An isoleucine on a helix of the target, a D-Ala-D-Ala carboxypeptidase family metallohydrolase from Prevotellaceae, lies against both CDR1 and CDR2 of the starting nanobody. The site around it combines helix and strand residues.

Target sequence: MLIAGYRSPQLNRKVGGAANSNHLTGCAVDIRTSGYEQAIVYAAILINYAKESQQEFDELLIERNRYGAVWVHFAVRPKDNRHRVNFINA

Starting nanobody: QVQLQESGGGLVQAGGSLRLSCAASGNISSDDAMGWYRQAPGKEREFVAGILRDVTIYADSVKGRFTISRDNAKNTVYLQMNSLKPEDTAVYYCAAYIRPSGKTYWGQGTQVTVSS

The predicted pose of the binder on its target:
């Protein structure tokens, strides 16, 4: 379940340089989930997709607010991606 | 193909502790999600805890009392259950979500009974 734009900034954006070396500006997407079960599965999907496609990512966060909503925050940078995975109470 | 086998269930008095183990056969890495669920008689199965890499998450009813961990060298996930209450009585199931199949694999379950 995607809220908006997760793949669009990476796929549709033009940057200077060769296509193989194109880097996206810091882009992030928040993906709504039905709860912790879906969130950890989505996180595993994203991590493994990045590995299989040789794509880097900066952050993958499972977040929960005070109302119990849970989502996955996935962010990429043009370079210096940290591959951080964490859980945050927002 | 992955097979999961739980162990460590049993009878314990309220306030006591148990440690459940889930041994996985097959290729599982720290990038695969694993977790614990439980089902009491007449109730729906509910999520208890999950782990992905170093991230752990817990259902509100067990947070602070239960700890999930993983030993990747042994291909095993654990659930340390402290301060057990009678309402923790259930069959506990280990689960794994594994790519590329996209399947969730389930163990056969282990009974935990907490007596007052």
């Amino acid at each position: 379940m995607l809220i908006a734009g997760y793949r669009s900034p990476q796929l549709n954006r033009k940057v200077g340089g060769a296509a193989n070396s194109n880097h996206l500006t810091g882009c992030a997407v928040d993906i709504r989930t039905s709860g912790y079960e879906q969130a950890i599965v989505y996180a595993a999907i994203l991590i493994n997709y990045a590995k299989e496609s040789q794509q880097e990512f900066d952050e993958l966060l499972i977040e929960r607010n005070r109302y119990g909503a849970v989502w996955v925050h996935f962010a990429v940078r043009p370079k210096d991606n940290r591959h951080r995975v964490n859980f945050i109470n927002a | 193909q992955v097979q999961l086998q739980e162990s460590g269930g049993g009878l314990v008095q309220a306030g006591g502790s148990l440690r459940l183990s889930c041994a996985a056969s097959g290729n599982i890495s720290s990038d695969d999600a694993m977790g614990w669920y439980r089902q009491a008689p007449g109730k729906e199965r509910e999520f208890v805890a999950g782990i992905l890499r170093d991230v752990t998450i817990y259902a509100d009813s067990v947070k602070g009392r239960f700890t999930i961990s993983r030993d990747n060298a042994k291909n095993t996930v654990y659930l340390q259950m402290n301060s057990l209450k009678p309402e923790d009585t259930a069959v506990y199931y280990c689960a794994a979500y594994i790519r590329p199949s996209g399947k969730t694999y389930w163990g056969q379950g282990t009974q935990v009974t907490v007596s007052s």

All structures and binding outcomes here are computed, not measured. Numbering is sequential along each chain and follows no antibody scheme. Every replacement is made in the nanobody, on the best design so far, called the incumbent.

Q: In CDR2, I57 rests against target Y36, I40 and F87. How does I to F at position 57 compare with the incumbent?

A: It probably underperforms, by prediction. The ring keeps those neighbors and reaches target I62, but may be too bulky or rigid for this hydrophobic patch.

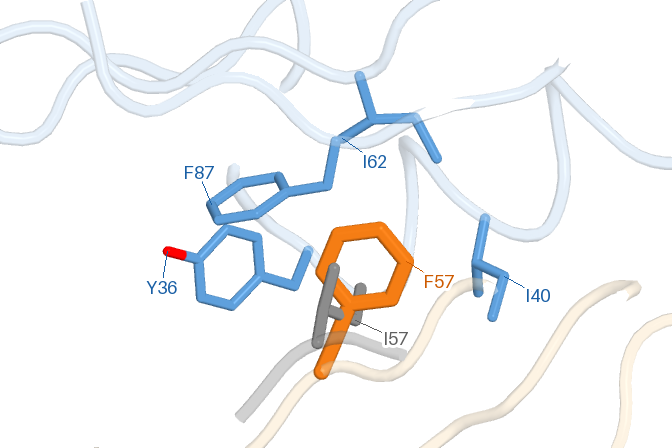
I to F at position 57 beside target Y36, I40, I62 and F87, with the old side chain gray, the new one orange and target residues blue. Each close-up shows one of several predicted models, with close polar atoms joined by dashes; the discussion ignores those that don't recur across predictions.

Q: With I to L at position 57, against the same patch, would the nanobody hold on more firmly?

A: Yes, the prediction is firmer, and this becomes the incumbent. Leucine also adds target I62, though binder D31 loses its packing against target K51. Since phenylalanine touches the same residues, the gain likely comes from shape.

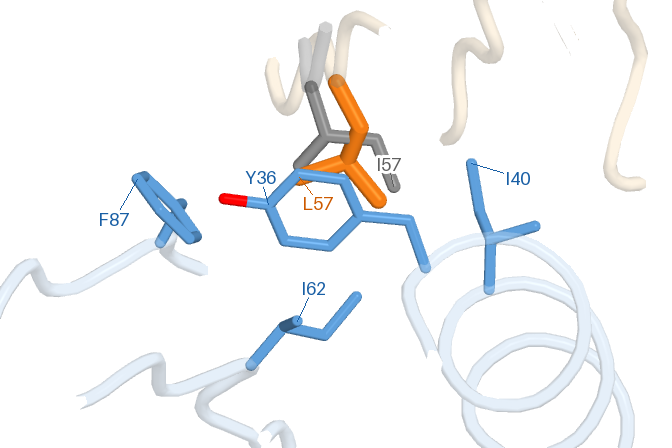
I to L at position 57, with target Y36, I40, I62 and F87.

Q: R53 in CDR2 lies against target I47 and V85. Is R to E at position 53 worth pursuing?

A: No, predicted binding is far worse. No reliable pose emerges. A shorter, negative side chain may be a poor partner for these nonpolar residues.

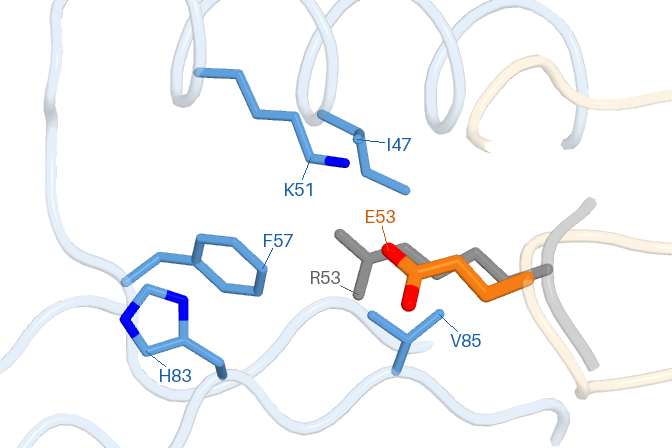
R to E at position 53, with target I47, H83 and V85.

Q: D31 in CDR1 touches target I47, hydrogen-bonds through its backbone to N48 and forms a salt bridge with K51. Would a variant with D to S at position 31 bind less well?

A: Yes, much less well in the model. Its placement becomes uncertain, plausibly because neutral serine cannot form the salt bridge.

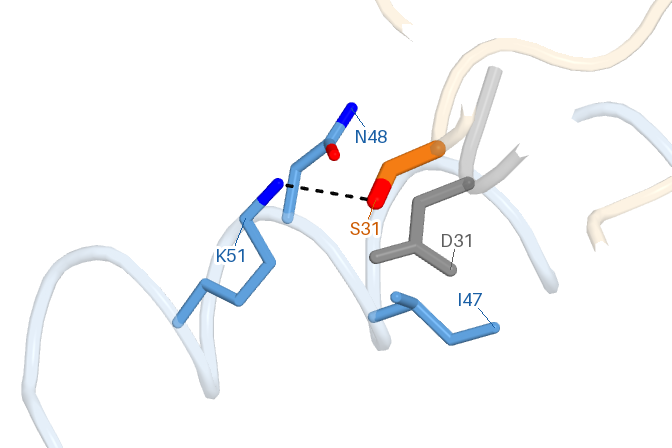
D to S at position 31, with target I47, N48 and K51.

Q: P100 in CDR3 only grazes target E52. Briefly, what is the expected effect of P to R at position 100?

A: It is expected to diminish binding greatly. The nanobody shifts, and the arginine finds no stable partner. Losing proline may loosen the loop, but the contacts do not settle the cause.

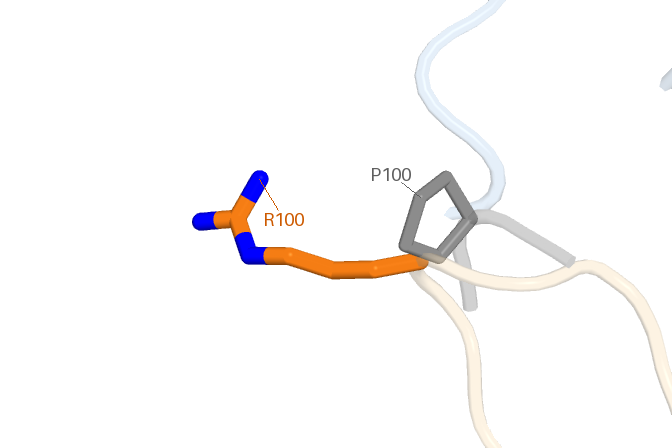
P to R at position 100, with the old binder laid onto the new pose and no target residue near enough to draw.

Q: Y97 in CDR3 leans on target V41 and I45. Does Y to R at position 97 hurt binding?

A: Yes, predicted binding suffers badly. The model finds no convincing pose, perhaps because a charge replaces a ring against a nonpolar helix face.

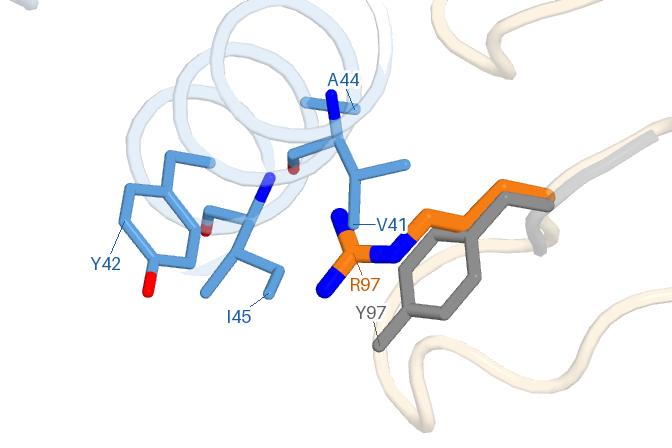
Y to R at position 97, laid onto the earlier pose, with target V41, A44 and I45.

Q: Binder D31 pairs with target K51, while in CDR2, V55 touches target V85 and N86 and Y58 brushes target Y36. How do D to Q at position 31, V to A at position 55 and Y to W at position 58 fare together?

A: The variant probably underperforms by a wide margin, and its modelled pose is unreliable. Losing the salt bridge is a plausible cause, but the three effects cannot be separated.

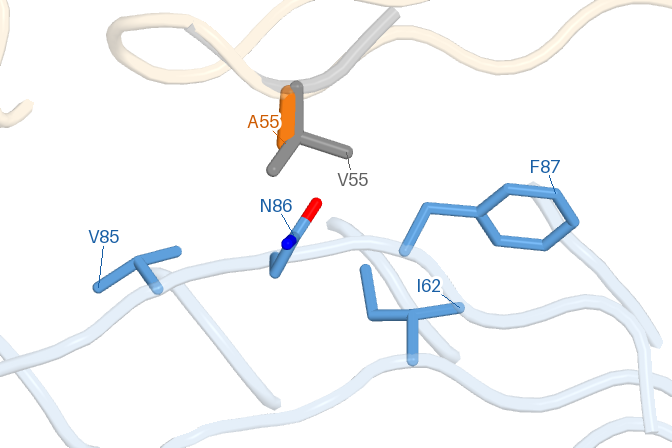
V to A at position 55, laid onto the earlier pose, with target I62, V85, N86 and F87.

Q: R99 in CDR3 touches target N48 and forms a salt bridge with target E52. Would V to V-shaped packing matter here: that is, with R to V at position 99, would the nanobody hold on more firmly?

A: Yes, it is predicted to, and this becomes the incumbent. Valine gives up the salt bridge, keeps N48 and adds target A44 and I45. Compact hydrophobic packing seems worth more here than the charge pair.

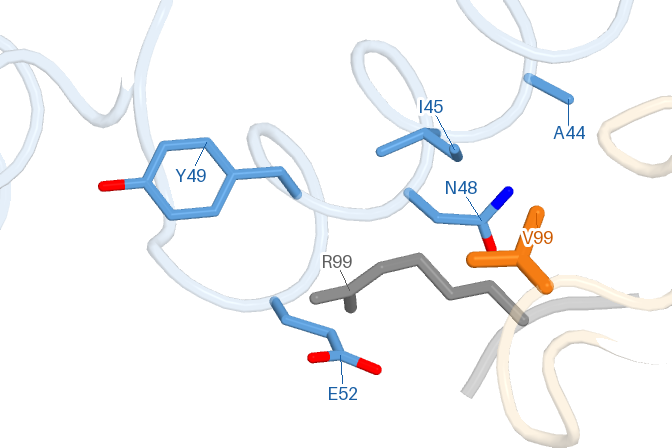
R to V at position 99, with target A44, I45, N48 and E52.

Q: Binder V55 sits against target V85 and N86 on a strand. Is V to I at position 55 worth pursuing?

A: Not for binding alone: the prediction is about unchanged, so the incumbent stays. The extra carbon reaches target I62, apparently fitting without adding much.

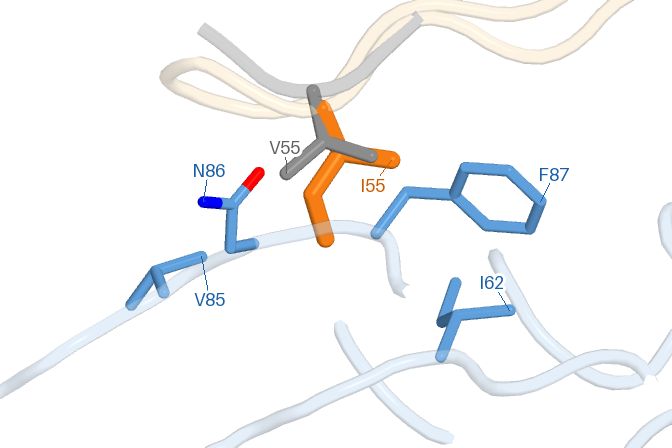
V to I at position 55, with target I62, V85, N86 and F87.

Q: Binder D31 still meets target I47, N48 and K51. Would a variant with D to N at position 31 bind less well?

A: Yes, far less well by prediction. No dependable pose is found. Asparagine nearly matches aspartate in shape, which points to the negative charge as the requirement.

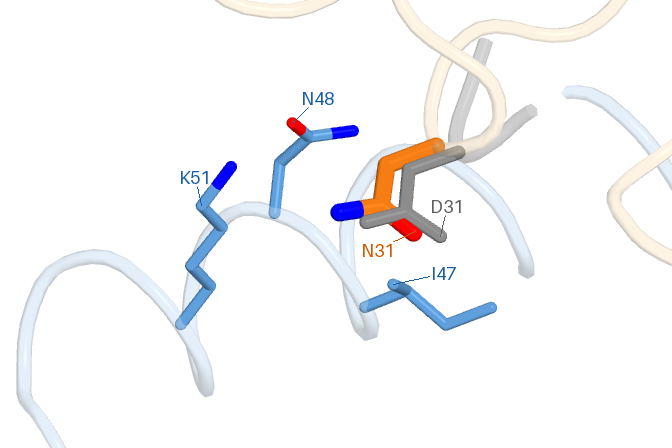
D to N at position 31, with target I47, N48 and K51.

Q: L52 in CDR2 nestles among target I40, A43, A44 and I47. What is the expected effect of L to F at position 52?

A: Binding is expected to fall sharply. The pose moves, and the ring loses target A44 while reaching V85. The space over the two alanines is probably too tight for it.

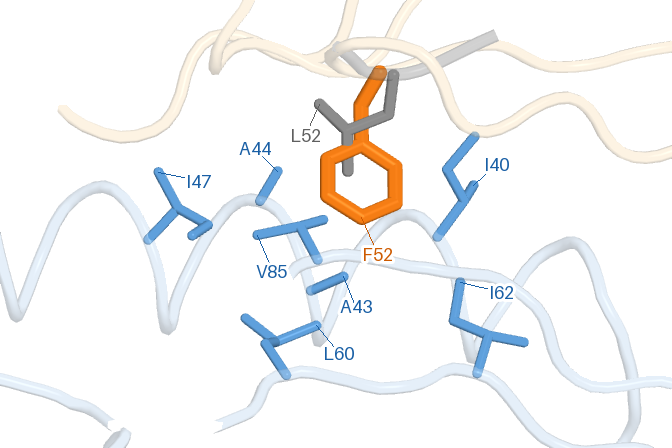
L to F at position 52, with target I40, A43, A44, I47 and V85.

Q: Binder R53 still lies against target I47 and V85. Does R to Y at position 53 hurt binding?

A: Yes, severely in the model. Tyrosine keeps both contacts, while binder Y97 loses target I45. The contacts explain little, though this and the glutamate result suggest that arginine's charge or flexible reach matters.

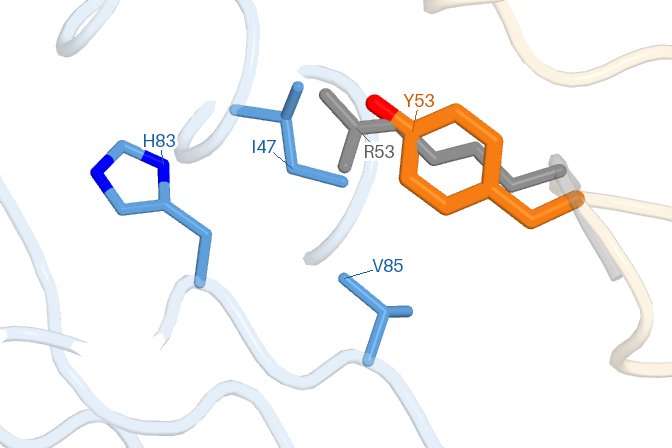
R to Y at position 53, with target I47, H83 and V85.

Q: Binder D54 in CDR2 and P100 have no stable target contact, and V55 touches target V85 and N86. How does combining D to E at position 54, V to I at position 55 and P to R at position 100 compare with the incumbent?

A: It probably outperforms it, by prediction, and all three replacements are carried forward. E54 grazes target V85, I55 adds target I62, and R100 has no lasting partner. Binder R53 loses target I47, and binder Y97 loses target I45.

Alone, I55 was neutral and R100 was very harmful on an earlier incumbent. E54 is untested alone, so no single replacement earns the credit, and the contacts leave the gain unexplained.

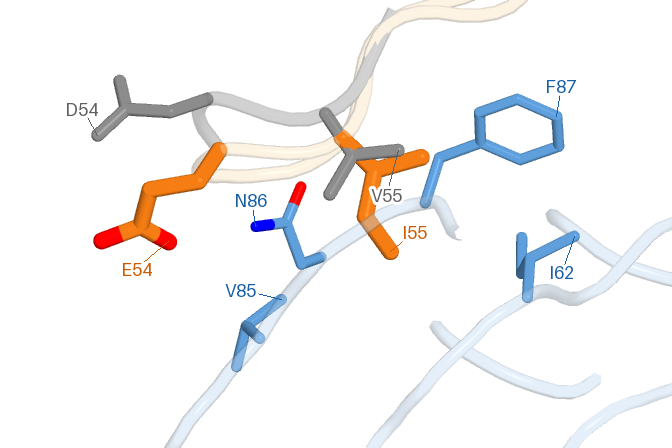
V to I at position 55 and D to E at position 54, with target I62, V85, N86 and F87.

Q: A33 in CDR1 touches target I40. With A to M at position 33, would the nanobody hold on more firmly?

A: No, the prediction is less firm. Methionine gains no new partner, and binder F47 loses target E37. The longer chain may nudge the surfaces apart.

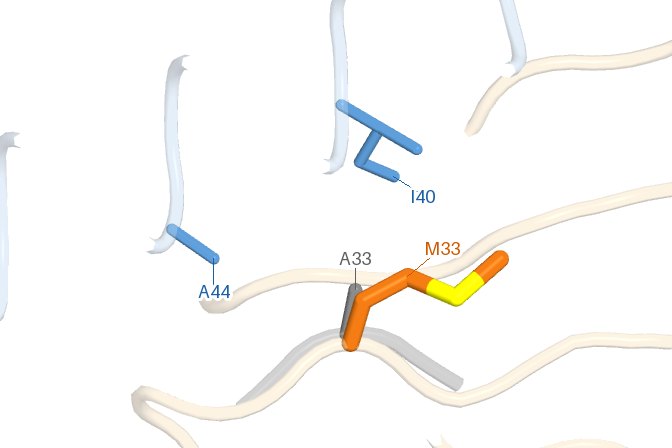
A to M at position 33, with target I40 and A44.

Q: Binder E54 only brushes target V85. Is E to Y at position 54 worth pursuing?

A: No, predicted binding is much worse. Tyrosine makes no stable contact, although binder R53 regains target I47 and binder Y97 regains target I45. An acidic residue may help the loop indirectly, but the contacts cannot show that.

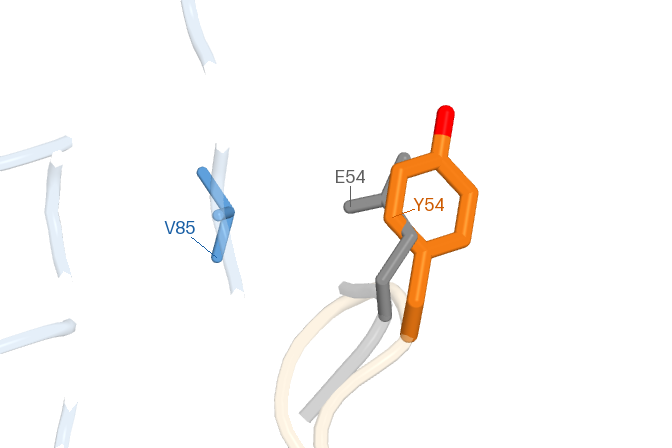
E to Y at position 54, with target V85.

Q: Binder V99 fits against target A44, I45 and N48. Would a variant with V to I at position 99 bind less well?

A: Yes, less well in the model. Isoleucine touches the same residues, so its extra carbon may only crowd the helix.

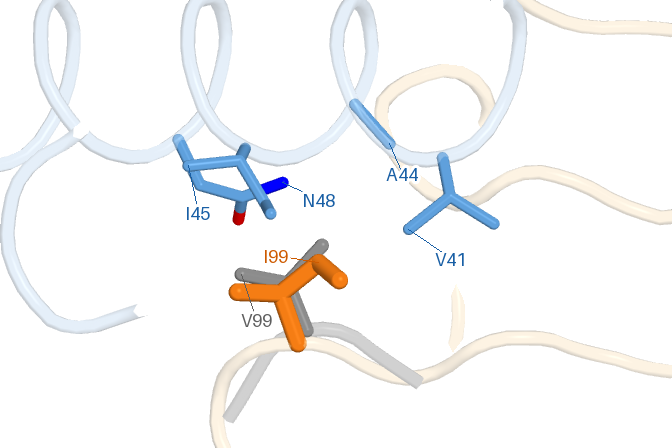
V to I at position 99, with target V41, A44, I45 and N48.

The best design overall carries E54, I55, L57, V99 and R100. It is predicted to bind far better than the start, with a confidently modelled interface.

Final nanobody: QVQLQESGGGLVQAGGSLRLSCAASGNISSDDAMGWYRQAPGKEREFVAGILREITLYADSVKGRFTISRDNAKNTVYLQMNSLKPEDTAVYYCAAYIVRSGKTYWGQGTQVTVSS

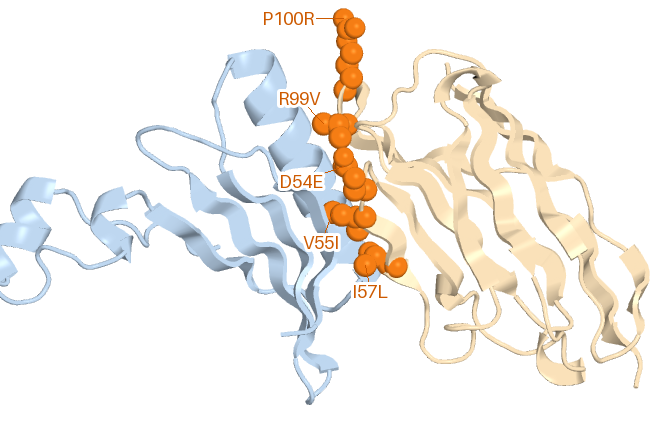
The final complex, with the target pale blue, the binder pale orange and side chains that differ from the start as orange spheres.

The predictions favor closely fitted aliphatic side chains against this target: leucine at binder position 52 over target A43 and A44, leucine at 57 against Y36, I40, I62 and F87, and valine at 99 against A44, I45 and N48. Alanine suits position 33, and valine or isoleucine suits 55.

They also favor binder D31 paired with target K51, R53 beside target V85, Y97 on target V41, and an acidic residue at 54. In the framework, binder Y37 hydrogen-bonds to target E37 and binder D60 pairs with target R64, though neither is varied. R100 has support only in combination.

The modelled results argue against neutralizing position 31, placing arginine at 97, putting rings at 52, 53, 54 or 57, and enlarging A33 or V99. On this surface, fit appears to count for more than added bulk.